Side-chain swaps in a nanobody directed at a nitroreductase

The target is a nitroreductase from Pseudomonadota: MGSGKMDEVRATDFAKDEFKALPDLVKEELEKHRRLYLSDPAAAHMWDPIAIGTPGGPVTCLLLHHKGRKSGEWRNTALQYYRFNGDILIVASRGGTEEPPVWSLNLEANPECRIQVGANGSEATARVITGEERKPYWDFISTEQPAQAEYQARCQREIPIIALDLPEGVTL

The starting nanobody, numbered sequentially along its chain, is: QVQLVESGGALVQPGGSLRLSCAASGFTVSDYAMRWYRQAPGKEREWVAGMSFYGGLTSYEDSVKGRFTISRDDARNTVYLQMNSLKPEDTAVYYCNVLIEGQYWGQGTQVTVSS

The predicted pose of the binder on its target:
Amino acid sequence: MGSGKMDEVRATDFAKDEFKALPDLVKEELEKHRRLYLSDPAAAHMWDPIAIGTPGGPVTCLLLHHKGRKSGEWRNTALQYYRFNGDILIVASRGGTEEPPVWSLNLEANPECRIQVGANGSEATARVITGEERKPYWDFISTEQPAQAEYQARCQREIPIIALDLPEGVTL
Amino acid sequence: QVQLVESGGALVQPGGSLRLSCAASGFTVSDYAMRWYRQAPGKEREWVAGMSFYGGLTSYEDSVKGRFTISRDDARNTVYLQMNSLKPEDTAVYYCNVLIEGQYWGQGTQVTVSS
């Protein structure tokens, strides 16, 4: 069973009594989705996170290819994404832990990345949404995925919203 | 080998009730999130309901919330969809679904709501 790239969602989002051994089960579910994205990206695009404790039904997910900041090796991570104001957005919540997800640290060190949205891929450049611009993005995201507001309430860090800028003329 | 077999679909009048069954083999239903989808003629398959592998968390598409209930019987390795207050727009083929190494679907069971 794969590991390594599955640190982005923390198991403490589940009720402890209902989800004994949850960290391993959550990691396994995320790894299964990541592998599906590699083998059948069209089938992986819509993914239902109820298996990891998030209600609301299937959500759109992308596969992010990011360069390890320590190793220099390419990694990939499947993530829910959002579309707002012409941007493709990912959220570095890691389930509300104080530690950011590894993929966000990798993008901070090297913002050049590649994404797959279903079967369609492109180079992209990561850009953090900051300042006064952030509020309407956060309001949209937290309405679309209420779990994000719960995650923000659990940590002191401001959870980054990251836009994935595509080359001119490219649409995903 | 993973198999899902739906049953219980029927012709019912508006306002009626049905219970669909999804008999699973090749895996244990309590180890995976289980889902119901439906597909009306000429439309794409759409998600209806889901249940976490612990069974404590359920989730429903807005148009069925309060009318449909997903449940399961671990001893029979079977998932159910109780459908109450049925409407003509609920007419569809209903599919059971699980994600293991890939997406697995049953053959579907036809529900028709018509006077």

Nothing here has been tested at the bench, and all structures and changes in binding are a model's predictions.

With the first swap, Ile100→Leu in CDR3, predicted binding goes up. The isoleucine only grazes the target's Lys32, the leucine keeps no regular contact, and the binder's Arg35 loses a hydrogen bond to the backbone of target Asp48. These contacts do not explain the gain. The mutant becomes the parent, the design on which further swaps are made.

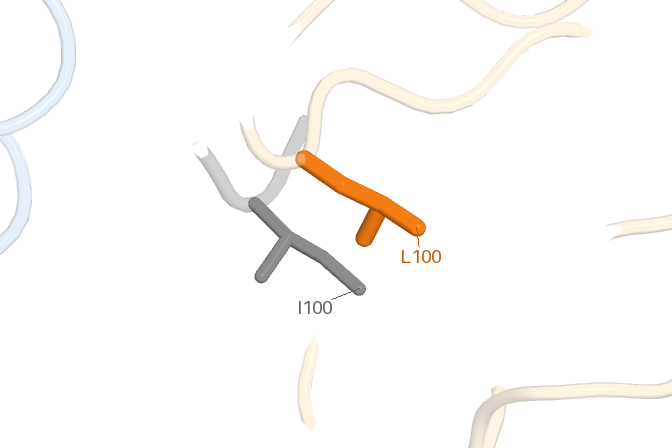
Ile100→Leu, with the old side chain in gray and the new in orange; target residues, blue in these close-ups, are too distant to appear here. The close-ups each come from a single predicted structure, whose polar contacts are dashed; only those that persist from model to model count as bonds in the text.

Combining Ala33→Ser in CDR1 with Tyr54→Ile and Gly55→Arg in CDR2 yields a binder expected to grip far less firmly than the parent. In the parent, Ala33 rests against the target's Ala51, Tyr54 lies against its Phe14, Leu22 and Leu25, and Gly55 has no lasting partner. The mutant cannot be placed reliably on the target, and no single swap can be blamed. The parent stays.

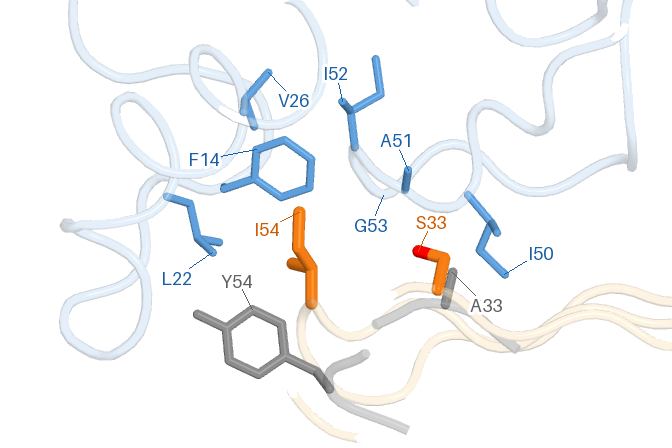
Tyr54→Ile and Ala33→Ser, with target Phe14, Leu22, Val26 and Ile50 to Gly53.

Tyr54→Ile and Gly55→Arg, now joined by Gln103→Tyr in CDR3, probably improve binding. The nanobody shifts, with Ile54 settling on the target's Ile52 and Arg55 on Phe14, which Tyr54 previously covered. Where Gln103 only brushes target Ala43, the tyrosine packs against Leu36 and Ala43 and hydrogen-bonds to the backbone of Met46. The binder's Ser52 also gains a hydrogen bond to the backbone of target Ile50, and its Phe53 reaches Glu29. Tyrosine, with a ring for nonpolar surface and a hydroxyl for polar groups, seems well suited to its site, though its contribution is not isolated. All three swaps are carried forward.

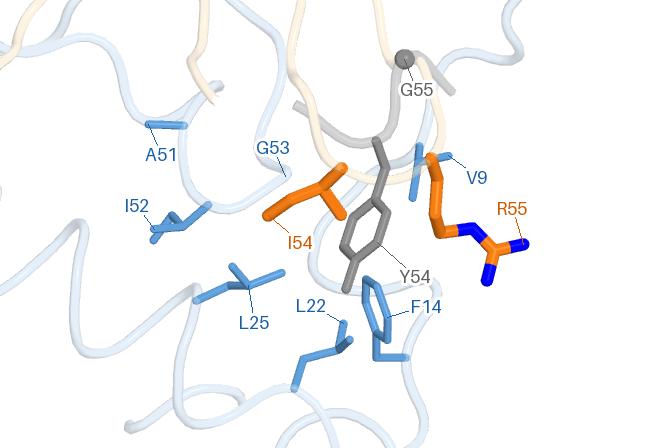
Tyr54→Ile and Gly55→Arg, with target residues including Phe14, Leu22, Leu25 and Ile52.

It would seem that Leu99→Arg in CDR3 leaves predicted affinity much lower. The parent's Leu99 hydrogen-bonds through its backbone to the target's Lys32, whereas the mutant finds no convincing position. Arginine has the same backbone groups, so the side chain presumably matters, perhaps by holding the loop in shape. The swap is dropped.

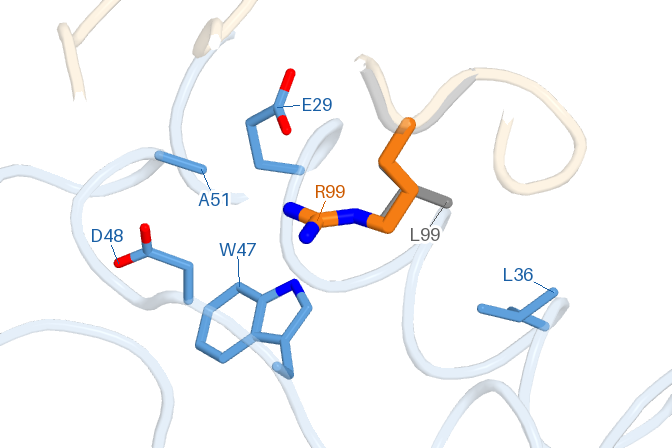
Leu99→Arg laid onto the parent's pose, with target Glu29, Leu36, Trp47, Asp48 and Ala51.

Modelled binding by the Arg55→Leu mutant resembles that of the parent. The arginine lies against the target's Phe14, while the leucine meets Asp7 and Val9 instead. One patch of contact apparently substitutes for another, suggesting that this CDR2 position does not strictly need a charge. Arg55 is retained.

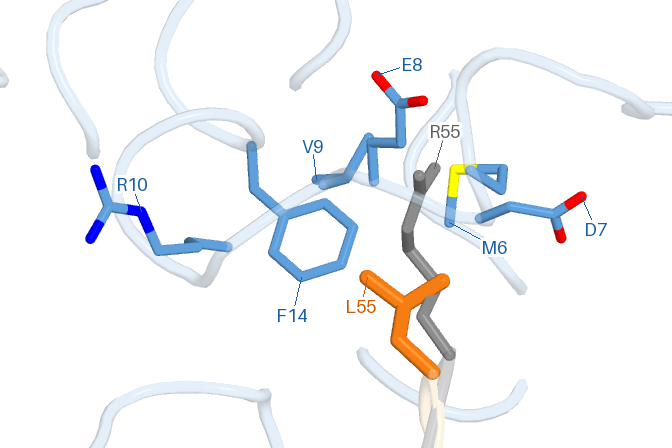
Arg55→Leu, with target Met6 to Arg10 and Phe14.

When Ile54→Met and Gly56→Ala in CDR2 accompany Leu99→Asp and Tyr103→Trp in CDR3, predicted binding goes down sharply. The binder's Gly56 has no regular partner, but the other three positions hold the parent against the target's Ile52, Lys32, Leu36, Ala43 and Met46. No dependable complex emerges. The loss of Leu99 is a suspect, given the arginine result, but the four swaps cannot be separated and none is kept.

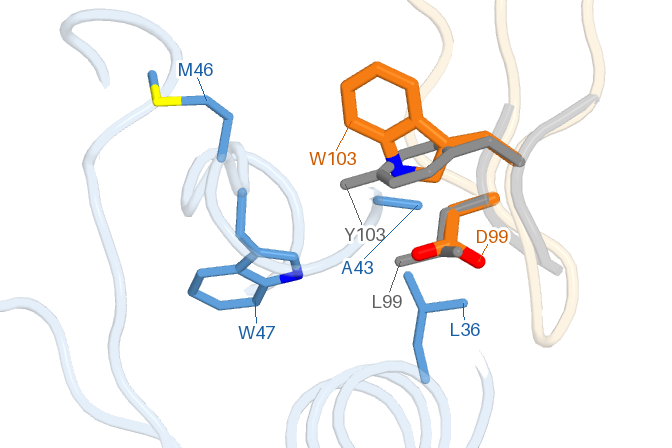
Tyr103→Trp and Leu99→Asp laid onto the parent's pose, with target Leu36, Ala43, Met46 and Trp47.

Leu99→Asn alone yields a binder predicted to hold the target much less firmly than the parent does. Again the model cannot settle on a complex, leaving the backbone bond to target Lys32 in doubt. Asparagine is uncharged and near leucine in size, so the likely fault shared with arginine and aspartate is the loss of a hydrophobic side chain. Leu99 stays.

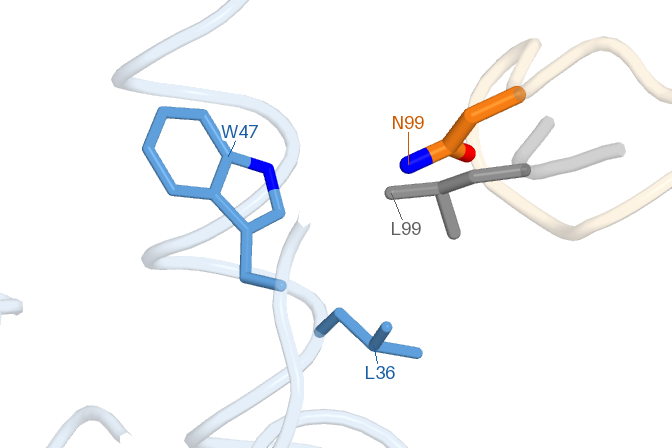
Leu99→Asn, with target Leu36 and Trp47.

Shortening a CDR2 side chain with Leu57→Val probably strengthens binding. The leucine touches the target's Glu8, Val9, Ile50 and Gly53; the valine gives up the first two and adds Pro55. Elsewhere the binder's Ala33, Ile54 and Arg55 gain contact with target Ile50, Leu25 and Leu22, respectively, although Phe53 leaves Leu25. The smaller residue may let CDR2 seat more closely. This mutant is the new parent.

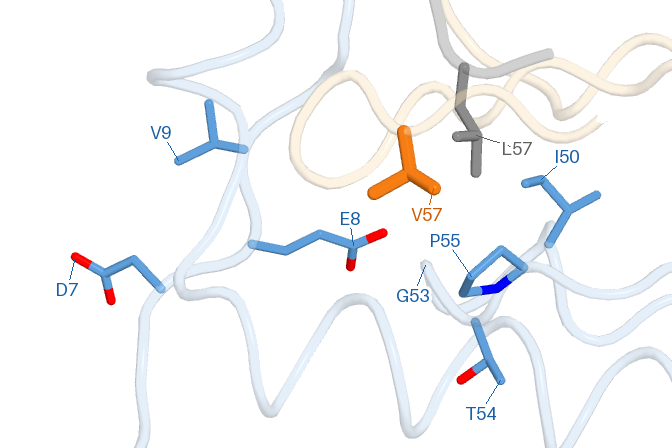
Leu57→Val, with target Asp7 to Val9, Ile50 and Gly53 to Pro55.

Ser52→Val, also in CDR2, appears to leave computed affinity far lower. The serine both touches the target's Ile50 and hydrogen-bonds to its backbone, while valine, lacking a hydroxyl, only packs against Ile50 and Ala51. The binder's Arg35 gains a salt bridge to target Asp48, but Ala33, Ile54 and Arg55 lose their contacts with target Ile50, Ile52 and Leu22, respectively. The serine seems to fix the alignment of the loop, and it is kept.

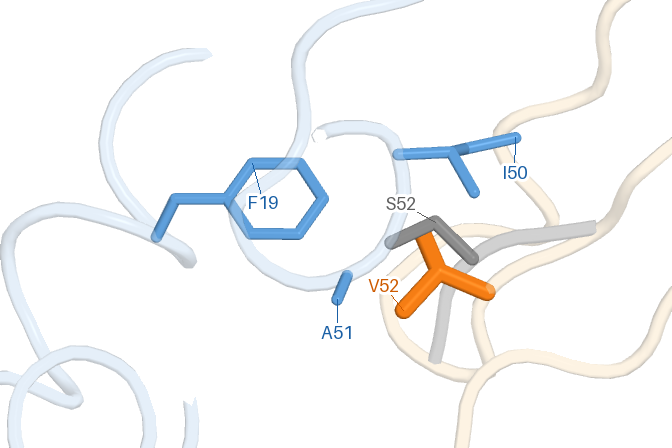
Ser52→Val, with the parent laid onto the mutant's pose beside target Phe19, Ile50 and Ala51.

Predicted binding by the Ser52→His mutant trails far behind that of the parent. Histidine spreads over the target's Ile50 to Gly53 and moves the hydrogen bond from the backbone of Ile50 to that of Ala51. The Arg35 salt bridge appears again, and the binder's Phe53 trades Glu29 for Leu25, while Ile54 and Arg55 lose the same partners as with valine. Both larger residues plausibly push CDR2 out of place, which extra local contact cannot repay. The parent is unchanged.

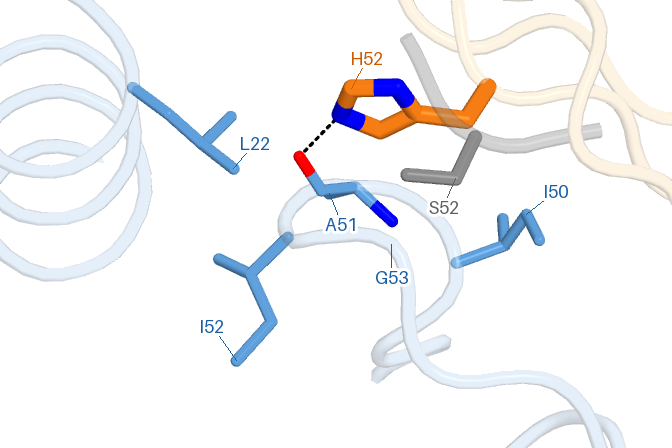
Ser52→His, with target Leu22 and Ile50 to Gly53.

With Ser59→Met in CDR2, expected binding falls steeply. The serine sits against the target's Pro55 and hydrogen-bonds to the backbone of its Gly56, and the mutant has no credible binding position. Methionine removes the hydroxyl and adds length, and either could be costly so near a target loop. The swap is discarded.

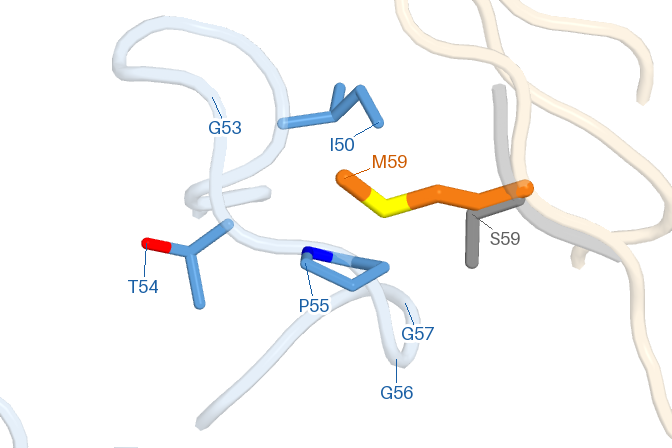
Ser59→Met laid onto the parent's pose, with target Ile50 and Gly53 to Gly57.

Gly102→Arg in CDR3 yields a binder modelled to grip about as firmly as the parent. Glycine and arginine alike only skim the target's Leu36, so the position seems to lie at the rim of the interface, with room to spare. The parent keeps its glycine.

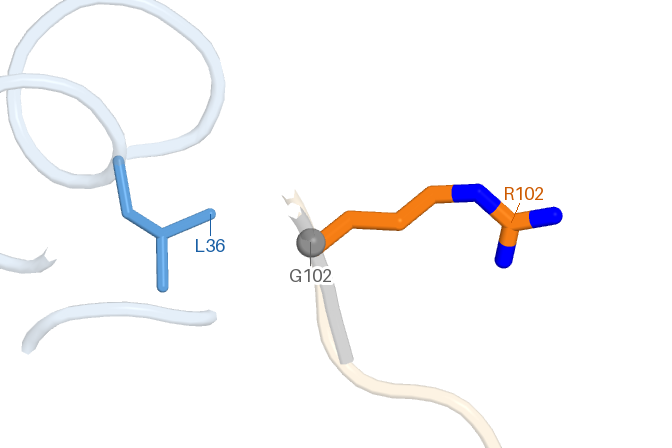
Gly102→Arg, with the parent laid onto the mutant's pose beside target Leu36.

Together, Tyr32→Asn and Ala33→Ser in CDR1, Phe53→His in CDR2 and Gly102→Arg in CDR3 probably improve binding. Asn32 hydrogen-bonds to the target's Lys32, which the tyrosine scarcely reaches. His53 preserves the phenylalanine's packing against target Glu29 and adds a hydrogen bond to it. Ser33 touches Ile50 and Ala51 as alanine does, and Arg102 remains marginal. Polar partners for two charged residues on a target helix are a plausible source of the gain, though neither is tested alone. Ser33, part of an earlier losing combination, is evidently tolerated here. All four swaps enter the parent.

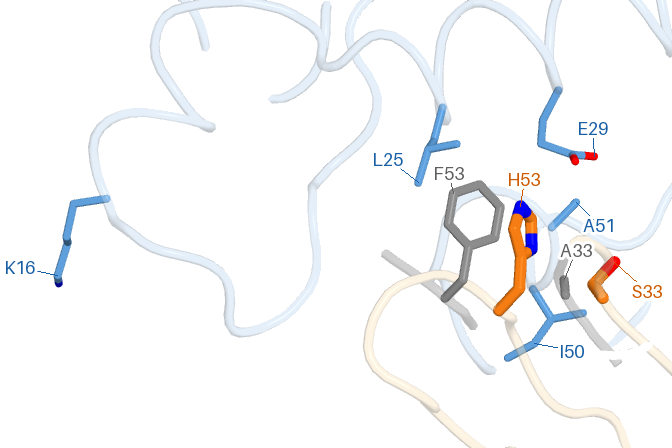
Phe53→His and Ala33→Ser, with target Lys16, Leu25, Glu29, Ile50 and Ala51.

It would seem that Asn32→Ala, Ser52→Arg, Arg55→Lys and Tyr103→Lys jointly leave predicted affinity much lower. They replace residues that hydrogen-bond to the target's Lys32, Ile50 and Met46, along with Arg55, which in this parent forms a salt bridge to Asp13 beside Phe14. No trustworthy complex is found. A bulky residue at binder position 52 fits the earlier losses there, but any of the swaps may contribute, and all are rejected.

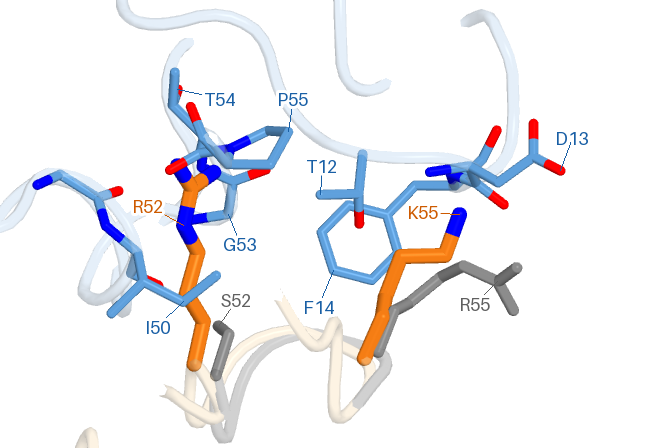
Ser52→Arg and Arg55→Lys laid onto the parent's pose, with target residues including Asp13, Phe14 and Ile50.

Computed binding by the mutant carrying Arg35→Asn in CDR1, Ile54→Val and Arg102→Trp falls far short of the parent's. Arg35 packs against the target's Asp48, whereas the shorter asparagine only grazes Asp48 and Ile50. Val54 keeps target Ile52 but loses Leu25 and Val26, and Trp102 is as peripheral as the arginine. The framework residue Trp47 gains a hydrogen bond to target Asp48, apparently too little to offset the reduced reach at positions 35 and 54. The parent stands.

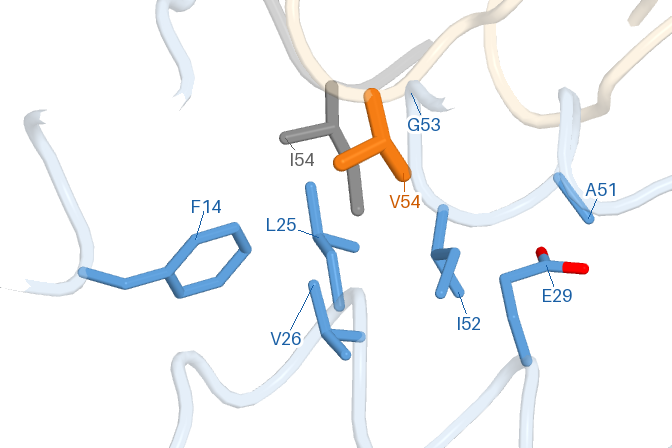
Ile54→Val, with target residues including Leu25, Val26 and Ile52.

With His53→Phe, Arg55→Gly and Tyr103→Leu, predicted binding goes down markedly. Phe53 lies against the target's Leu25 and Glu29 but cannot keep the histidine's hydrogen bond. Gly55 abandons Asp13 and Phe14, and Leu103 only brushes Leu36, losing Ala43 and the bond to Met46. The binder's Ser33 gains a hydrogen bond to the backbone of target Ile50 but leaves Ala51. Losses at three sites probably add up, in unknown shares, and the swaps are not kept.

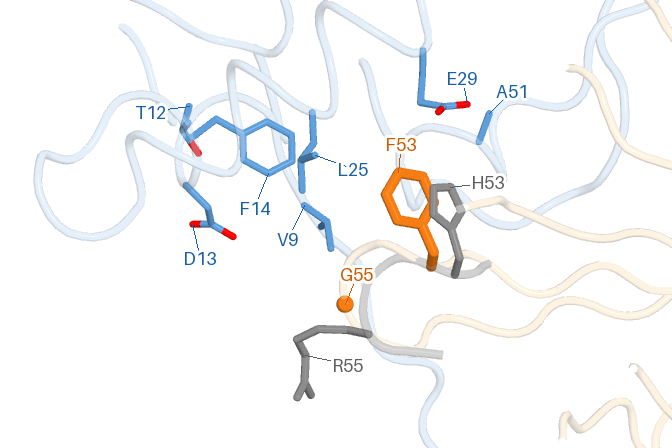
His53→Phe and Arg55→Gly, with target residues including Asp13, Phe14, Leu25 and Glu29.

The best design is therefore the parent carrying Tyr32→Asn, Ala33→Ser, Phe53→His, Tyr54→Ile, Gly55→Arg, Leu57→Val, Ile100→Leu, Gly102→Arg and Gln103→Tyr. Its interface is modelled with confidence, and it is predicted to bind far better than the starting nanobody.

Its sequence is: QVQLVESGGALVQPGGSLRLSCAASGFTVSDNSMRWYRQAPGKEREWVAGMSHIRGVTSYEDSVKGRFTISRDDARNTVYLQMNSLKPEDTAVYYCNVLLERYYWGQGTQVTVSS

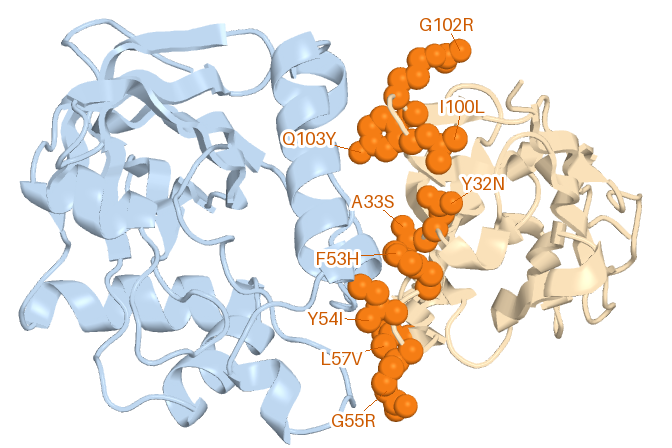
The final complex, with the target in pale blue, the binder in pale orange and the side chains that differ from the start as orange spheres.

The predictions favor a binder that fits closely along the target's Ile50 to Pro58. This calls for small hydroxyl-bearing residues at binder positions 52 and 59 to bond with the target's backbone, a compact valine at 57, and the framework Trp47 against target Gly56 to Pro58. Single swaps also support a hydrophobic leucine at 99, next to the target's Lys32, and, for unclear reasons, leucine at 100.

On the weaker evidence of combined swaps, the predictions favor polar Asn32 and His53 facing the target's Lys32 and Glu29, Ile54 spanning its Leu25, Val26 and Ile52, and Tyr103 reaching its Leu36, Ala43 and Met46. Long side chains suit binder positions 35, against target Asp48, and 55, beside Asp13 and Phe14, although leucine served about as well at 55 in an earlier parent. Position 102 appears permissive. The changes to avoid are larger residues at 52 or 59, polar or charged ones at 99 and, less certainly, shorter ones at 35, 54 and 103.